Researcher: The target is CheW, a chemotaxis coupling protein from Gammaproteobacteria, and the binder is a nanobody.

Target sequence: MANEIRGIMIPVSKEKKVLLPNAIIAEVVSYDDIKKVDNAPDWLLGNINWRGYDIPLICYETLSTGKNLDGKITGRVAVIKALGDIEKMPYFAMLVEGVPRLQLVTQGDLQVHEMEDEENNAIASRVTIAEDMSEIPNIRYIEHILNVSLHS

Starting nanobody: EVQLVESGGGLVQPGGSLRLSCAASGVTPGNSLMGWFRQAPGKGREFVATHQIMGSTRRTNYADSVKGRFTISRDNAGNSVYLQMNSLRAEDTAVYYCLFVSIDLGGGYLVYRYWGQGTQVTVSS

The predicted pose of the binder on its target:
């Protein structure tokens, strides 16, 4: 009856936080260099090396809004376990802008907002948890467009 | 596969009433939001009303333009949603679309959205 899961609330820009299940976050780390991808869309920053994997790095803010982040990208990434075709892309990385924090998610505290006429497919939902607003990314869609962008 | 079937639209005089229905098939019982949006000719799709079930918690929300005139309700299984539209006005004329949002908290926060094909409501003298 009472479903309670451990989520991670992660700032992805000054104005936006995302909510992800703790279970799909492999690690939150600093990165050294980004290897650019030819003809990549603005939200696909390139590839980074993580534990011997070359994994794609995305900017969720650019993907979800079309707006680029200011200045040089510095800081940390969240390495995310893929939900879909793990043989082709077992992990990808998402740029983060702050310290992730544990967020317990219960059914009674979660409010789902569905008010947009022009919904971005990368956003699964906008939610409020106890007056704290965030977005749930559409991980399967993100994996799909990464596959298209990396293999086209 | 989730499919949504709307019904109950039609032609009605101002001040009249209609009841819209939307049945979802292919759904798994659980956390979900159902509701109605509408689109008048030449305009964008506009929020009307939603009914959210999260565990035992139920929440409704209405656009200001329909509060007091429209009532959203949902069957006990949560697979059908209804919109009772009273005191209809010419500005309520639109195609009304059913929305179903499936929410799977245990499956990596998977949220799926489905739209119906729409049902026409025309309010005219």
């Amino acid at each position: 009856m009472a479903n309670e899961i451990r989520g991670i609330m992660i700032p992805v820009s000054k104005e936006k936080k995302v909510l992800l299940p703790n279970a799909i976050i492999a690690e939150v780390v600093s990165y050294d260099d980004i290897k650019k991808v030819d003809n990549a869309p603005d939200w696909l920053l390139g590839n980074i090396n993580w534990r011997g994997y070359d994994i794609p790095l995305i900017c969720y803010e650019t993907l979800s809004t079309g707006k680029n982040l200011d200045g040089k990208i510095t800081g940390r990434v969240a390495v995310i376990k893929a939900l879909g075709d793990i043989e082709k892309m077992p992990y990808f990385a998402m740029l983060v802008e702050g310290v992730p924090r544990l967020q317990l998610v219960t059914q009674g505290d979660l409010q789902v907002h569905e008010m947009e006429d022009e919904e971005n497919n990368a956003i699964a939902s906008r939610v409020t948890i106890a007056e704290d607003m965030s977005e749930i990314p559409n991980i399967r869609y993100i994996e799909h467009i990464l596959n298209v962008s990396l293999h086209s | 596969e989730v499919q949504l079937v709307e019904s109950g639209g039609g032609l009605v005089q101002p001040g009249g009433s209609l009841r819209l229905s939307c049945a979802a098939s292919g759904v798994t019982p659980g956390n979900s939001l159902m509701g109605w949006f509408r689109q008048a000719p030449g305009k964008g799709r506009e929020f009307v009303a939603t009914h959210q079930i999260m565990g035992s918690t139920r929440r409704t929300n209405y656009a200001d333009s329909v509060k007091g005139r429209f009532t959203i309700s949902r069957d006990n299984a949560g697979n059908s949603v209804y919109l009772q539209m009273n005191s209809l006005r010419a500005e309520d004329t639109a195609v009304y679309y059913c929305l179903f949002v499936s929410i799977d908290l245990g499956g990596g926060y998977l949220v799926y959205r489905y739209w119906g094909q729409g049902t026409q409501v025309t309010v005219s003298s």

Where does it sit?

Modeller: On a surface combining hydrophobic residues such as the target's I5, L19 and I136 with its stretch from Q107 to M115. All structures and outcomes here are computed predictions, not measurements. Numbering is sequential along each chain, not by an antibody scheme.

Researcher: What does Y109M do in the nanobody's CDR3?

Modeller: It comes out far ahead in the prediction and gives the new parent sequence. Methionine keeps tyrosine's packing against target I5, L19, L20 and P21, while binder I103 takes over target I136 and also reaches target L110. Binder N61 gains a hydrogen bond to target E114, though CDR2 loses several. A flexible, nonpolar side chain may fit this hydrophobic patch better than a rigid ring.

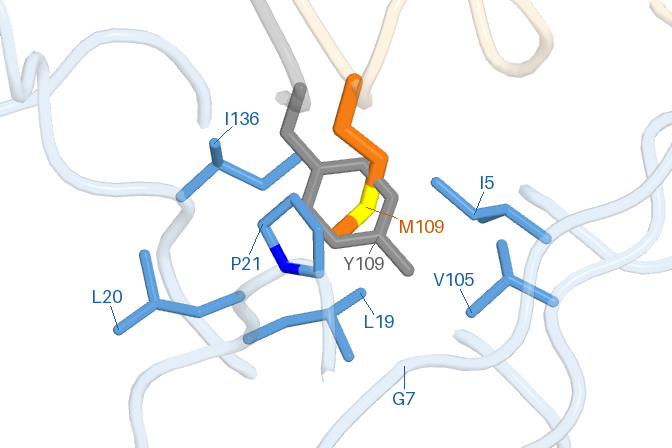
Y109M near target I5, L19, L20 and P21, with the old side chain gray, the new one orange and target residues blue. Here and below, any dashes link polar atoms that lie close in one sampled model; the description keeps to bonds found in a majority of the models.

Researcher: And Q52V/I103Y, in CDR2 and CDR3?

Modeller: That variant is much less likely to bind, by the model. Valine cannot make glutamine's hydrogen bond to the backbone of target V112. Tyrosine bonds to target S125 but gives up the target's L110 and I136, and the pose shifts. Either change could be responsible.

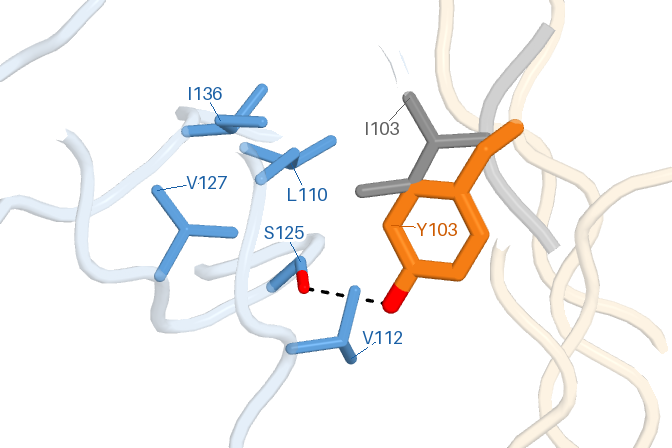
I103Y with target L110, V112, S125 and I136.

Researcher: What about T50K in CDR2 with L110W in CDR3?

Modeller: The pair is predicted to be strongly deleterious. Binder T50 only grazes target E114, and binder L110 target R140. Lysine might seem a good partner for glutamate, but the variant has no reliable pose to explain the loss.

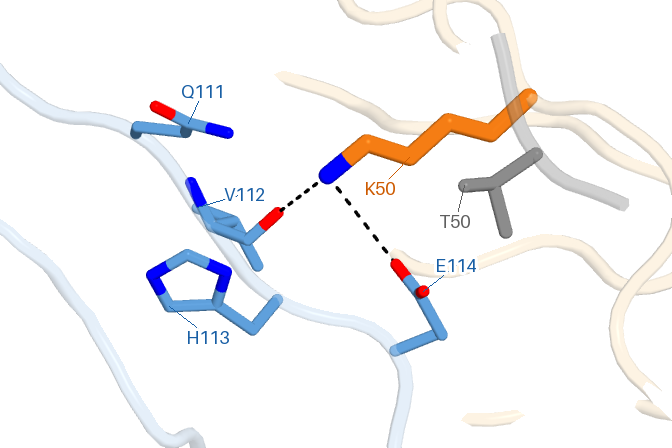
T50K with target V112, H113 and E114.

Researcher: How does Q52G/R59E fare, both in CDR2?

Modeller: It falls far behind in the prediction. Glutamate hydrogen-bonds to target Q111, where arginine packed, but glycine loses the packing on the target's Q111 and V112 and the bond to V112's backbone. Losing that anchor is a plausible cause, though it is not isolated.

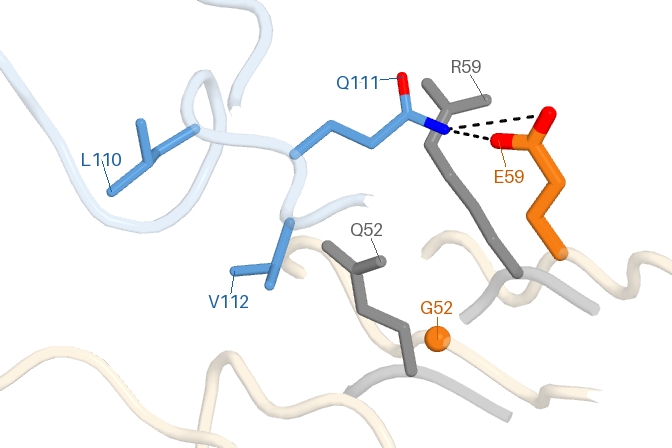
Q52G/R59E with target L110, Q111 and V112.

Researcher: What happens with L110Q?

Modeller: Binding becomes far less likely, by the model. Glutamine skims target L83 and R140, so direct contact differs little. However, binder I103 loses target L110 and I136, and binder L105 loses target E4. The leucine may help hold CDR3 in shape.

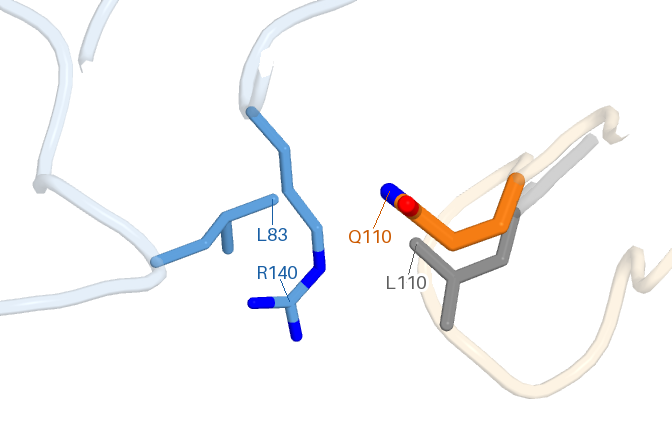
L110Q with target L83 and R140.

Researcher: And L33R in CDR1?

Modeller: The prediction puts it far behind, with no dependable pose. The leucine rests against target V112, and a long, charged side chain probably suits that nonpolar contact poorly, even with target E114 nearby.

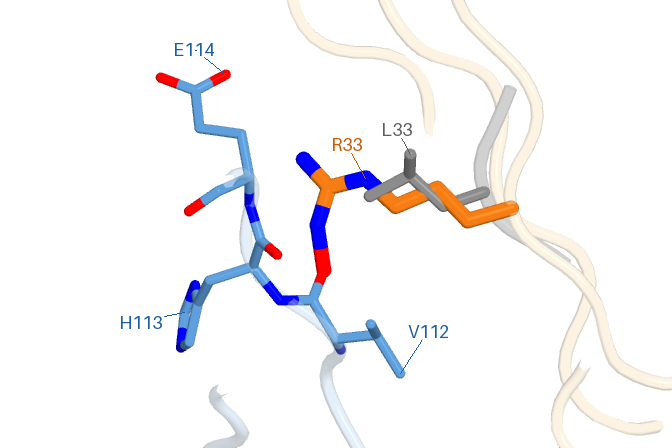
L33R with target V112, H113 and E114.

Researcher: What comes of G55P in CDR2 with V101I in CDR3?

Modeller: Together they are predicted to be highly deleterious. Proline packs against target G108, where glycine only brushed target Q107, and isoleucine turns a faint contact with target V112 into real packing. Hydrogen bonds appear elsewhere too, so the contacts do not explain the result.

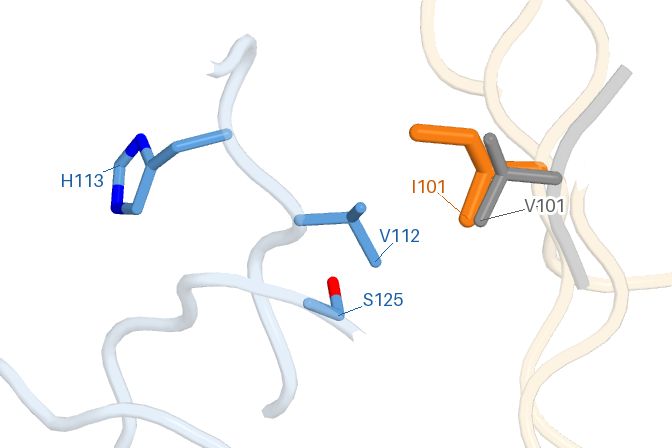
V101I with target V112, H113 and S125.

Researcher: How about M109F?

Modeller: It is less likely to bind, by the model. Phenylalanine keeps methionine's partners and adds target G7, and CDR2 regains hydrogen bonds. Yet binder I103 loses target L110 and I136. Both aromatic residues lack those contacts, suggesting that a ring here disturbs neighboring packing.

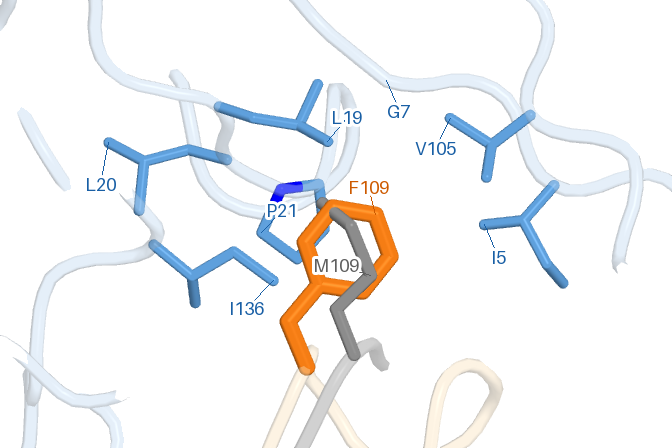
M109F with target I5, G7, L19, L20 and P21.

Researcher: And T57I in CDR2 with I103G?

Modeller: This variant lands far behind in the prediction and has no trustworthy pose. Binder T57 hardly meets target G108, whereas binder I103 sits against the target's L110, V112 and I136. Removing that hydrophobic side chain is the likelier cause, though the changes come together.

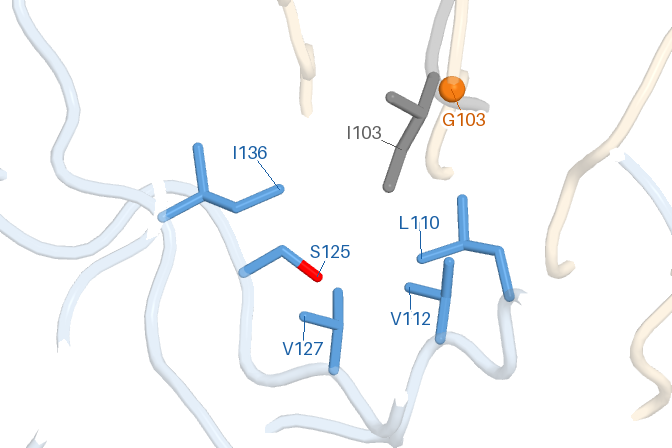
I103G with target L110, V112 and I136.

Researcher: What does R59G do?

Modeller: It is predicted to be neutral, and the parent sequence stays. Arginine's packing on target Q111 disappears, but binder M54 picks up that residue, and binder Q52 and I103 gain hydrogen bonds. The arginine appears dispensable.

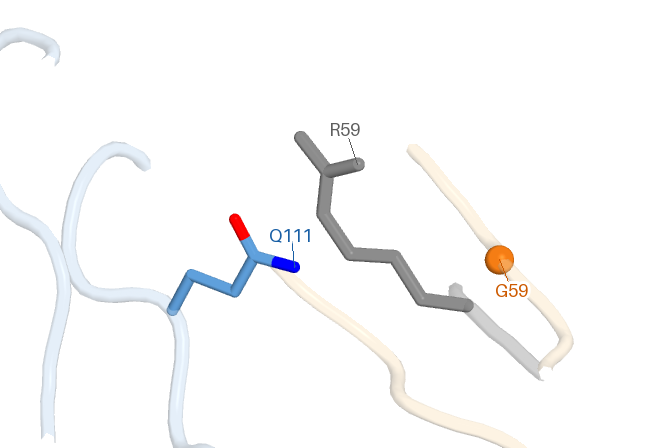
R59G with target Q111.

Researcher: What about L105H in CDR3?

Modeller: By the model, it is much less likely to bind, and no convincing pose emerges. The leucine nestles among the target's E4, I5, V105, T106 and Q107. A flat, polar imidazole probably fills that space poorly.

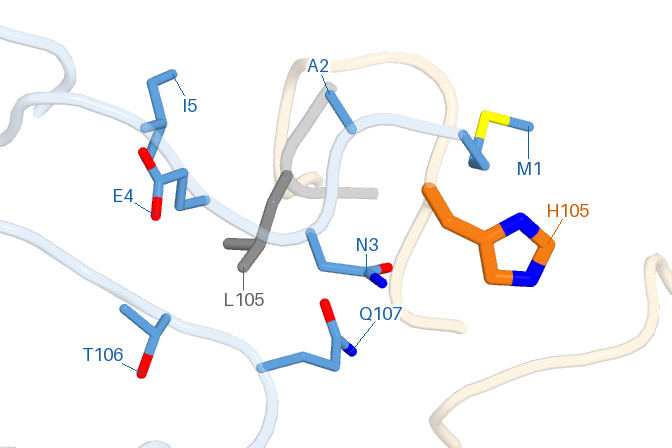
L105H, laid onto the parent sequence's pose, with target E4, I5, T106 and Q107.

Researcher: And P29L in CDR1 with G107P in CDR3?

Modeller: The pair comes out ahead in the prediction and is carried into the parent sequence. Binder position 29 has no stable target contact either way, while the new proline lightly touches target P21, A23 and I24. Binder M109 gains target I136, and binder I103's backbone bonds to target Q107. Binder Q52 stops packing on target Q111, and I103 on target V112. Proline may stiffen CDR3 usefully, but neither change can be credited alone.

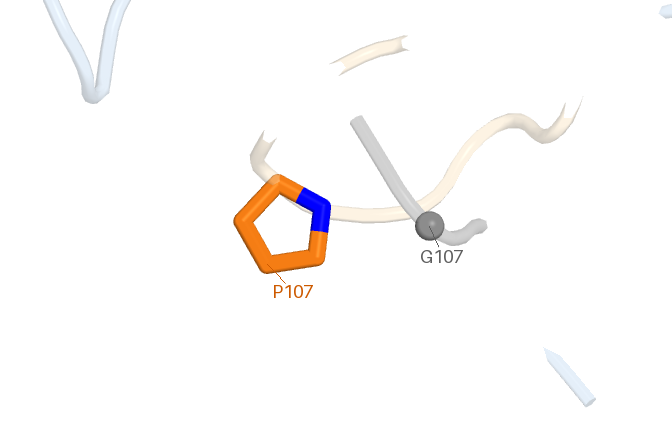
G107P, with the old binder laid onto the new pose and no target residue close enough to draw.

Researcher: How does T57A/G108L do, in CDR2 and CDR3?

Modeller: It is predicted to be deleterious. Alanine drops threonine's slight contact with target G108. Leucine packs on target L83, where the binder's glycine only grazed target P21 and L83, but that brings no net benefit.

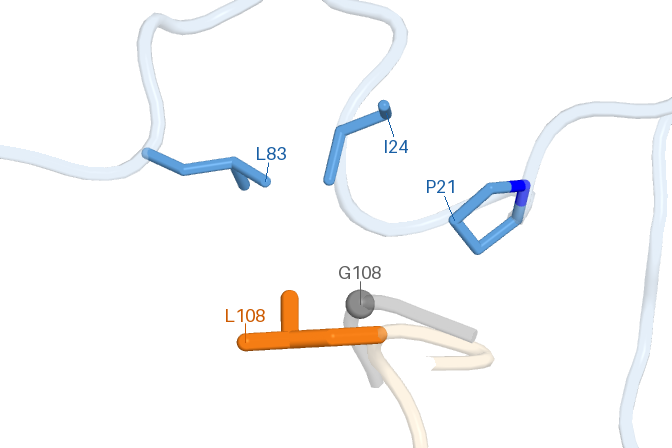
G108L with target P21, I24 and L83.

Researcher: And G108L by itself?

Modeller: It also comes out behind in the prediction, so it is costly even without T57A. Leucine again packs on target L83. Glycine may allow a loop shape that leucine resists, though the contacts do not show this.

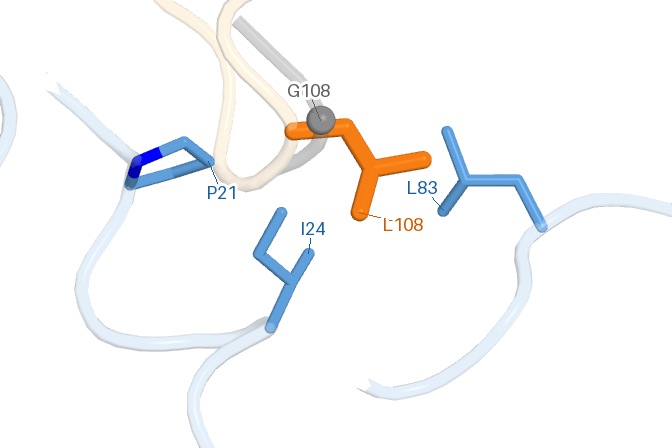
G108L alone, with target P21, I24 and L83.

Researcher: What about Q52L/P107V?

Modeller: The model makes it far less likely to bind, with no settled pose. Leucine cannot hydrogen-bond to target V112's backbone, and valine removes the proline ring beside target P21, A23 and I24. Every variant replacing binder Q52 fares badly, but each carries another change.

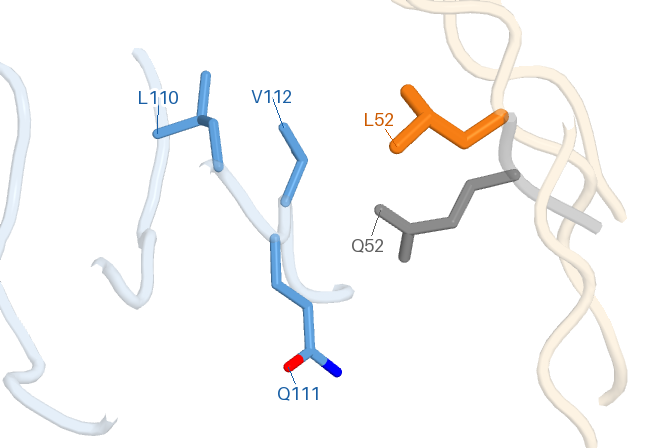
Q52L with target L110, Q111 and V112.

Researcher: Which design is best overall?

Modeller: The one carrying P29L/G107P/Y109M, which is far ahead of the start in the prediction and has a confidently modelled interface.

Its sequence: EVQLVESGGGLVQPGGSLRLSCAASGVTLGNSLMGWFRQAPGKGREFVATHQIMGSTRRTNYADSVKGRFTISRDNAGNSVYLQMNSLRAEDTAVYYCLFVSIDLGPGMLVYRYWGQGTQVTVSS

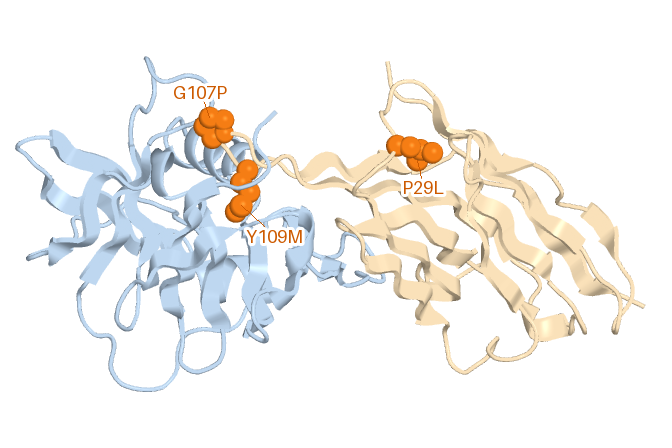
The final complex, with the target pale blue, the binder pale orange and side chains that differ from the start as orange spheres.

Researcher: So what does this target want from a binder?

Modeller: The predictions favor aliphatic and flexible nonpolar side chains on its hydrophobic patches. That means methionine at binder 109 against target L19, L20, P21 and I136, leucine at 105 against target I5 and V105, and leucine at 33 against target V112. With less certainty, they favor isoleucine at 103 near target I136 and glutamine at 52 to bond with target V112's backbone. Binder F37, F47 and N61 also meet target E114, and V111 and R113 meet target A124, though none of these is varied.

Within CDR3, the predictions prefer glycine at 108, leucine at 110, and proline at 107 when paired with L29 in CDR1. They disfavor aromatic rings at binder 109, arginine at 33, histidine at 105, glutamine at 110 and leucine at 108, even where the change adds a contact.